A tyrosine on one of the target's helices is the landmark of this site, with a valine, an isoleucine and a leucine forming a hydrophobic patch nearby and charged residues around them. The target is an archaeal hemerythrin-like domain-containing protein, and the binder is a helical minibinder of 73 residues. All structures and binding effects here come from computation, not measurement.

Target sequence: MVEMGEITLAMLRHHQIVNKNLLDLEKVSEEDTYKIVKFFNIFKWNLNKHIFVEEENIFPVADRKNKTELKQLQNLLNDHRDIQKIIDNLDDEILDYRKPNTTILKELLFAHEEREIRSFYPLLDERLSDEKKKDVLEKLKDIKLK

Starting binder: MSEKEELVESMIKQAKIILEIMAKNGLDPEDIGDFLLTLILRAIKSDDIEEVKRLKEKMEDILKNLEEEVEKN

Co-folded model of the target and the binder:
């Protein structure tokens, strides 16, 4: 097994929770409005907290003078905006229809997570000092997923 | 009382019952409470009686599904 850096591992754990929430929602019967709403709300809450953690506590440590980190950061921020727009549309679908179609959201989210885990976060783990990584990780403890 | 007002009043009663069942069964009202309020507010603002009926039906579905969920215990 490849050894993961501390930031990468912490965010992989967030991804596992958020992804499980989305996959659980996909499995809910379209006739079970209670579970659809419940699971969507849990997914949305966890995803929003995860995005908040990234944008407030992790992305600011990116080296904007490093072309690779800057380009990846810009793409990740664009992904976050696209994801949030899709979530807003899914809110409307739940009000108008029985079950939201999450296919496009899942494809975007999983591709976005892949870029974070395989590229952006390993770059941060390699570049940042142990002290800086500990500072980032300590800030993450204040923000918990459900 | 108009048909719309009767439908909205029924939705409010159903939302109270939903939250009461959740509380009695240790379920977190945050799982669904904002959605229940959204249904009621959208019904209040709607000029389309068929939309209000559809929103009430969705509230009824939630209650039925919740009752089935807690019955499994």
């Amino acid at each position: 097994m490849v050894e993961m850096g501390e930031i990468t591992l912490a965010m992989l754990r967030h991804h596992q929770i958020v992804n499980k929430n989305l996959l659980d929602l996909e499995k809910v019967s379209e006739e079970d409005t209670y579970k659809i709403v419940k699971f969507f709300n849990i997914f949305k809450w966890n995803l929003n907290k995860h995005i908040f953690v990234e944008e407030e506590n992790i992305f600011p440590v990116a080296d904007r003078k490093n072309k690779t980190e800057l380009k990846q950061l810009q793409n990740l921020l664009n992904d976050h905006r696209d994801i949030q727009k899709i979530i807003d549309n899914l809110d409307d679908e739940i009000l108008d229809y029985r079950k939201p179609n999450t296919t496009i959201l899942k494809e975007l989210l999983f591709a976005h997570e892949e870029r974070e885990i395989r590229s952006f976060y390993p770059l941060l783990d390699e570049r940042l000092s142990d002290e800086k990584k500990k500072d980032v990780l300590e800030k993450l403890k204040d923000i918990k997923l459900k | 009382m108009s048909e719309k007002e009767e439908l909205v009043e029924s939705m409010i009663k159903q939302a109270k019952i939903i939250l009461e069942i959740m509380a009695k069964n240790g379920l977190d009202p945050e799982d669904i409470g904002d959605f229940l309020l959204t249904l009621i507010l959208r019904a209040i603002k709607s000029d389309d009686i068929e939309e209000v009926k559809r929103l009430k039906e969705k509230m009824e579905d939630i209650l039925k599904n919740l009752e089935e969920e807690v019955e499994k215990n």

At the start, binder M22, I32, I62, N65 and L66 gather around target Y34, while binder F35 lies against target V37, I94 and L95. Each step mutates the parent, meaning the best binder so far.

Step 1 is I32L, in binder helix 2, where the isoleucine rests against target Y34 and V37. Note re I32L: it improves predicted affinity for the target. The leucine keeps both contacts and adds a backbone hydrogen bond to target N41. Moving the side-chain branch away from the backbone may let the helix sit more comfortably without giving up hydrophobic bulk. I32L is carried forward.

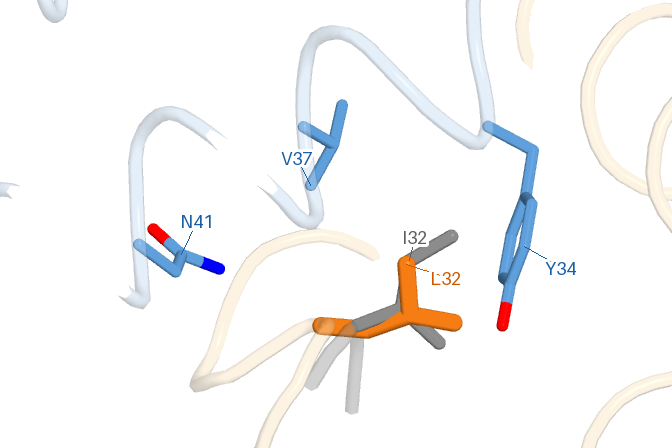
I32L beside target Y34, V37 and N41, with the old side chain in gray, the new one in orange and target residues in blue. The close-ups each come from a single predicted structure, whose polar contacts are dashed; some don't hold up in repeat predictions, and the text doesn't count them.

Step 2 is L66F, in binder helix 3, replacing a leucine that touches target Y34. With L66F applied, binding is predicted to be greatly reduced. The model finds no reliable placement for the binder, so there are no new contacts to read. The space beside the tyrosine may be too tight for a phenyl ring. The parent stays.

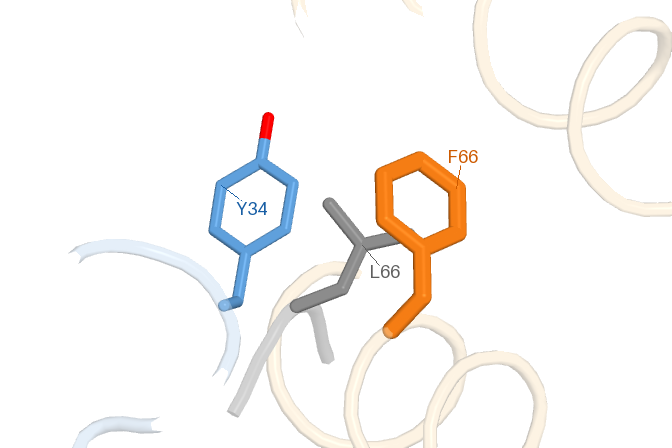
L66F with target Y34.

Step 3 is G33A, at a helix 2 glycine that only grazes target N41. There is reason to expect that G33A makes binding weaker. The alanine has no lasting contact. Binder L32 gains contact with target K38 but loses its hydrogen bond to N41, and binder D31 trades its salt bridge to target K38 for one to K146, also touching I42. The added methyl may nudge this stretch of helix. The parent keeps its glycine.

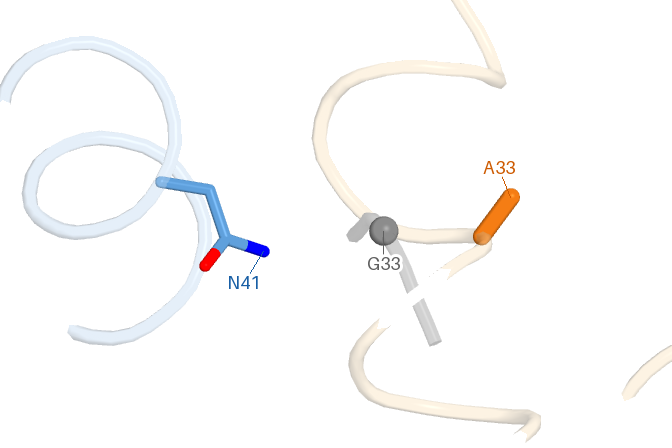
G33A with target N41.

Step 4 is M22F+R42M+R54W. In the parent, M22 brushes target Y34, R42 brushes target L95, and R54 lies against target Y97. Note re this trio: it sharply weakens predicted affinity. No dependable complex emerges. The larger aromatic side chains or the loss of positive charge near target D92 and D96 could be responsible, but no mutation is isolated. None is kept.

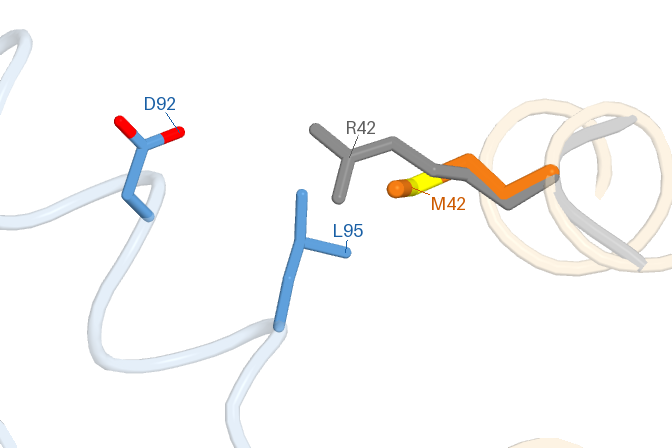
R42M, overlaid on the parent's pose, with target D92 and L95.

Step 5 is D61M, at a helix 3 aspartate that touches target Y97 and hydrogen bonds to it. With D61M applied, modelled binding is roughly maintained. The methionine only skims target E31 and T33. Binder K58 loses contact with target Y97, while binder K72 is no longer near the like charge of target K35. Small losses and gains may cancel, and the aspartate's hydrogen bond seems dispensable. The parent is unchanged.

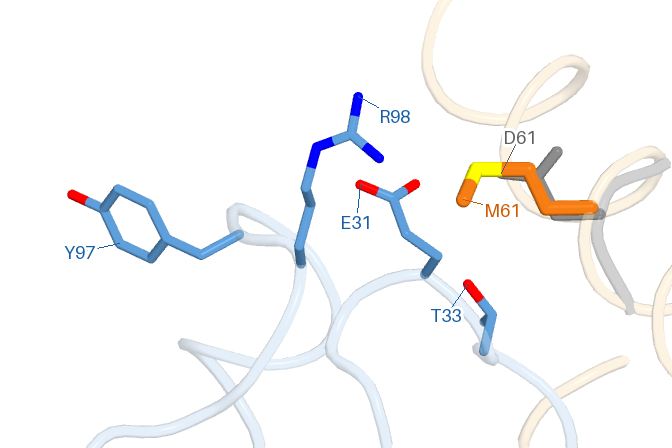
D61M with target E31, T33, Y97 and R98.

Step 6 is L66R, putting a long, positive side chain where the binder's leucine meets target Y34. There is reason to expect that L66R makes binding much weaker. The binder cannot be placed with confidence. Arginine probably suits this hydrophobic contact poorly, and target K35 nearby could repel it. The leucine stays.

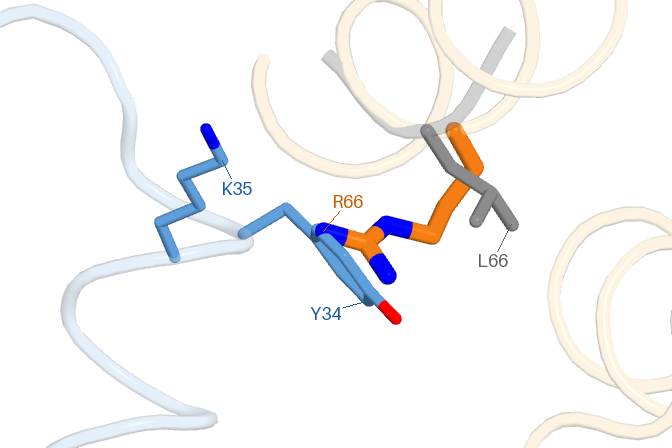
L66R, overlaid on the parent's pose, with target Y34 and K35.

Step 7 is L66D, which brings a short, negative side chain to the same contact with target Y34. Note re L66D: it severely weakens computed affinity. Again the model settles on no clear arrangement. Since both charges fare badly, the likelier problem is the loss of a well-fitting nonpolar surface against the ring. The mutation is dropped.

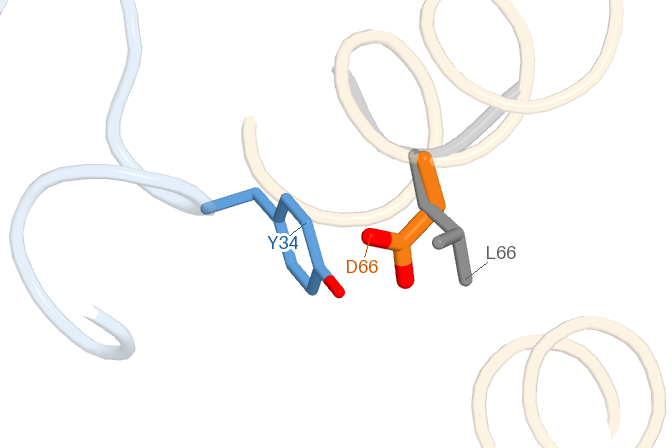
L66D, overlaid on the parent's pose, with target Y34.

Step 8 is L32F. The parent's leucine contacts target Y34 and V37 and has a backbone hydrogen bond to target N41. With L32F applied, binding is expected to fall steeply. No trustworthy bound structure is predicted. Phenylalanine is also hydrophobic, which points to size or shape as the difficulty. The parent stands.

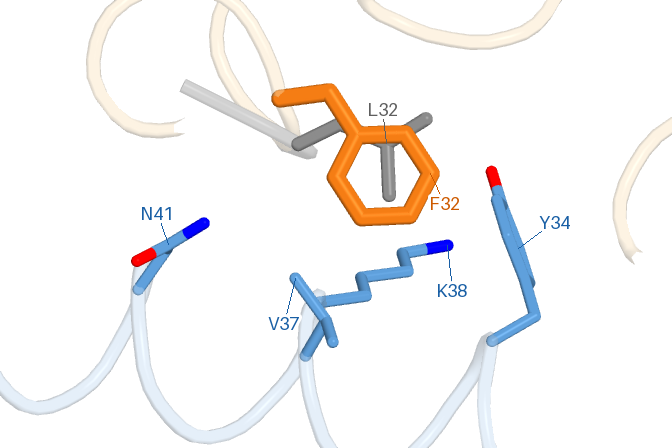
L32F with target Y34, V37, K38 and N41.

Step 9 is F35W+I62W+N65S. Binder F35 covers target V37, I94 and L95, and binder I62 meets target T33 and Y34. Binder N65 touches target D32 and Y34 and hydrogen bonds to the backbone of T33 and Y34. There is reason to expect that the combination makes binding far weaker. The binder's placement becomes uncertain. The tryptophans may crowd the interface, and serine may not reach the target backbone, but these effects cannot be separated. All are discarded.

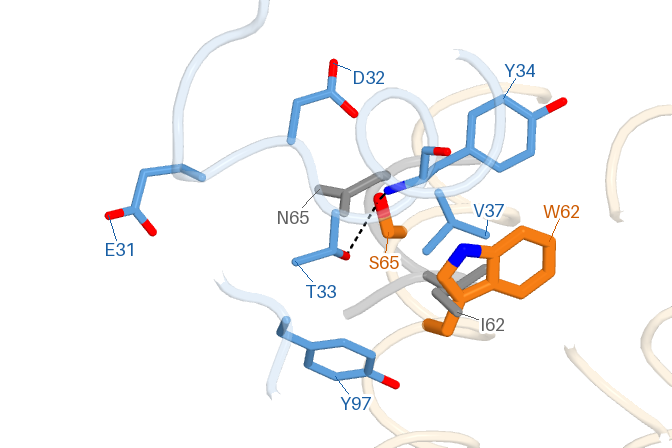
N65S and I62W with target E31, D32, T33, Y34, V37 and Y97.

Step 10 is L32Y, exchanging the binder leucine on target Y34 and V37 for a ring bearing a hydroxyl. Note re L32Y: it greatly weakens predicted affinity. As with phenylalanine, no convincing complex forms in the model. Taken together, the variants suggest a space that accepts a branched aliphatic side chain but not an aromatic one. Leucine is retained.

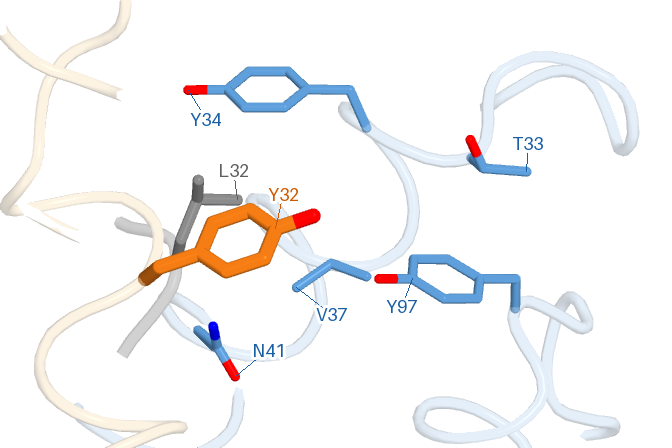
L32Y with target T33, Y34, V37, N41 and Y97.

Step 11 is L55K, at a helix 3 leucine that hardly reaches target L95. With L55K applied, predicted binding is enhanced. The lysine hydrogen bonds to the backbone of target L95 and forms a salt bridge with target D96, and binder L39 now rests on target L95 too. A long side chain ending in an amine plausibly suits this edge of the patch, where a carbonyl and a carboxylate are available. L55K joins I32L in the parent.

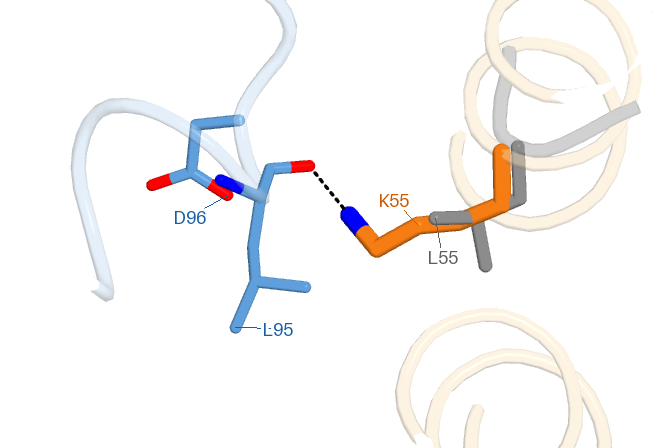
L55K with target L95 and D96.

Step 12 is D31Q+R54L+K55V. Binder D31 has a salt bridge to target K38 and a backbone hydrogen bond to N41. Binder R54 grazes target Y97, and binder K55 holds target L95 and D96. There is reason to expect that this set makes binding much weaker.

Binder Q31 keeps the backbone bond and touches target K38 and I42, while binder L54 and V55 only skim target Y97. The salt bridges from positions 31 and 55 are gone, binder T38 and L39 leave target L95, and binder L32 loses its bond to target N41. New polar links, from binder D28 to target K146 and binder R42 to target L95 and Y97, apparently do not compensate. Step 11 suggests that losing the lysine contributes, though its share is unknown. The parent stays.

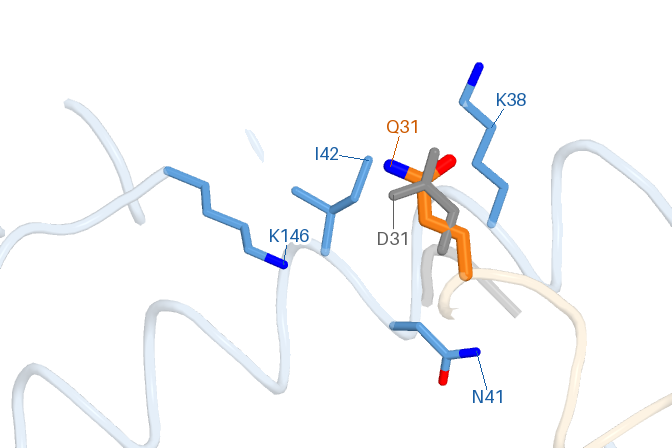
D31Q with target K38, N41, I42 and K146.

Step 13 is L66I, swapping the binder leucine against target Y34 for its isomer. Note re L66I: it weakens modelled affinity. Isoleucine still touches the tyrosine, but binder I62 and N65 no longer press against it, and binder L32 loses its bond to target N41. Binder D61 gains a salt bridge to target R98, and binder N65 a hydrogen bond to the backbone of target E31. Leucine's particular shape seems to support the packing around the tyrosine, and it is kept.

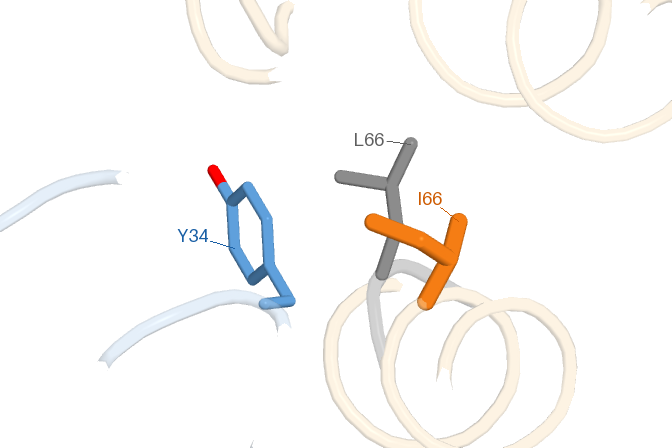
L66I with target Y34.

Step 14 is G33A+K58Q+E71A. Binder G33 brushes target N41, and binder E71 has no stable contact. Binder K58 lies against target T33, I94 and Y97 and hydrogen bonds to the I94 backbone. With these mutations applied, binding is predicted to be enhanced.

Binder Q58 keeps the backbone bond and the contact with target Y97, and neither alanine steadily engages the target. Binder D31, L32 and R42 gain contacts with target I42, K38 and L95 respectively. As in step 3, the salt bridge to target K38 and binder L32's bond to target N41 are lost. G33A alone is unfavorable on the earlier parent, so the gain may come from K58Q, E71A or the combination; the contacts do not settle it. All three are carried forward.

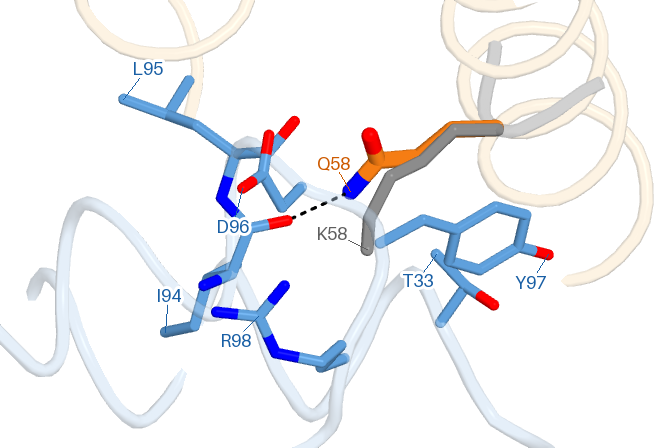
K58Q with target T33, I94, L95, D96, Y97 and R98.

Step 15 is Q14N+P29K+E57F. Binder Q14 and P29 make no regular contact with the target, while E57, in binder helix 3, leans on target Y97. There is reason to expect that this combination makes binding weaker. Binder N14 and K29 remain unengaged, F57 scarcely meets target Y97, and binder L39 loses target L95. The reduced packing may matter, although effects on the binder's own fold are also possible. The parent is unchanged.

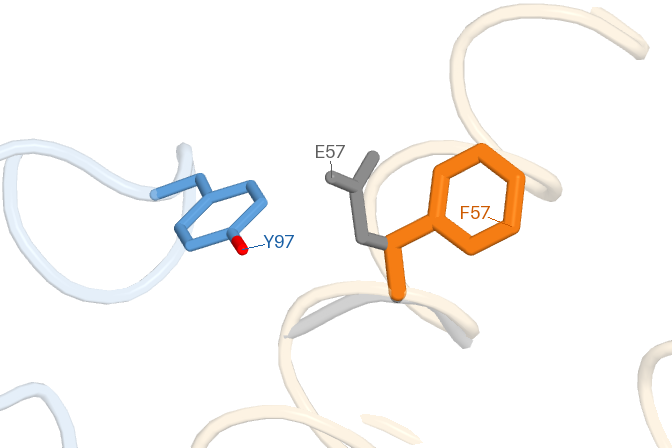
E57F with target Y97.

Step 16 is E57S alone, shortening that same glutamate beside target Y97. Note re E57S: it weakens predicted affinity. Serine makes only glancing contact with the tyrosine. Since neither a small side chain nor a large ring preserves this contact, glutamate's flexible reach, or possibly its charge, appears useful. The glutamate stays.

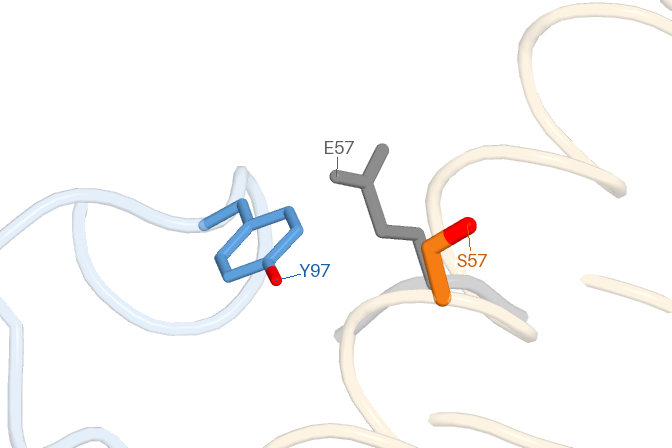
E57S with target Y97.

Step 17 is Q58E. The parent's glutamine hydrogen bonds to the backbone of target I94 and touches target Y97. With Q58E applied, computed binding is about the same. The glutamate contacts target T33 and Y97 and now bonds to the Y97 backbone, while binder D61 gains a hydrogen bond to target T33. One backbone partner seems able to substitute for another. The parent keeps glutamine.

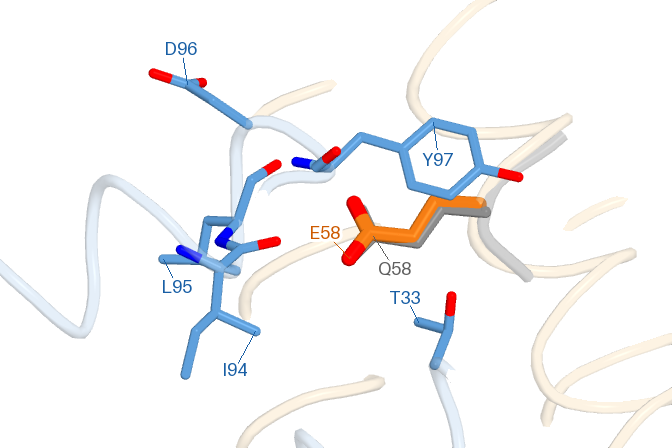
Q58E with target T33, I94, L95, D96 and Y97.

Step 18 is Q58L, placing a nonpolar side chain where the binder's glutamine meets target I94 and Y97. There is reason to expect that Q58L makes binding weaker. Leucine nestles against target T33, L95 and Y97 but forms no hydrogen bond. Lysine, glutamine and glutamate all bond to the target backbone from here, so packing alone is probably a poor replacement. The mutation is not kept.

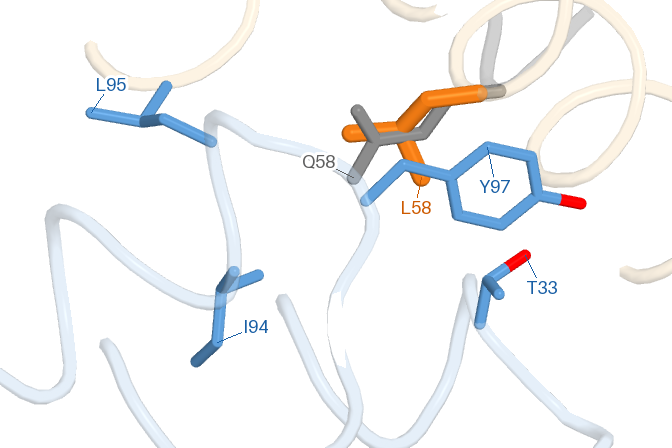
Q58L with target T33, I94, L95 and Y97.

The best design overall is the one from step 14, carrying I32L+G33A+L55K+K58Q+E71A. It is predicted to bind far better than the starting binder, and its interface is modelled with confidence.

Final binder: MSEKEELVESMIKQAKIILEIMAKNGLDPEDLADFLLTLILRAIKSDDIEEVKRKKEQMEDILKNLEEEVAKN

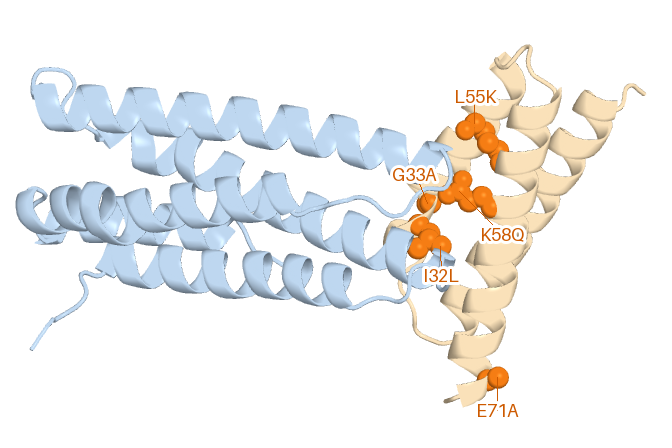
The whole final complex, with the target in pale blue, the binder in pale orange and side chains that differ from the start as orange spheres.

The predictions favor a closely fitted aliphatic cradle for target Y34. Leucine is the best residue tried at binder positions 32 and 66, with binder M22, I62 and E69 also against the tyrosine and N65 bonding to the target backbone. Binder F35 covers target V37, I94 and L95, supported on L95 by binder T38, L39 and R42. Positions 35, 62 and 65 are changed only together, so their individual needs remain uncertain.

Around this core, the predictions favor polar side chains with enough reach: lysine at binder position 55 for target D96 and the L95 backbone, glutamate at 57 against target Y97, and glutamine or glutamate at 58 to bond with the target backbone. Position 61 looks more forgiving. The choices they disfavor are aromatic rings at 32 or 66, charge or a branch next to the backbone at 66, shortening 57 to serine, and giving up the hydrogen bond at 58 for hydrophobic contact alone.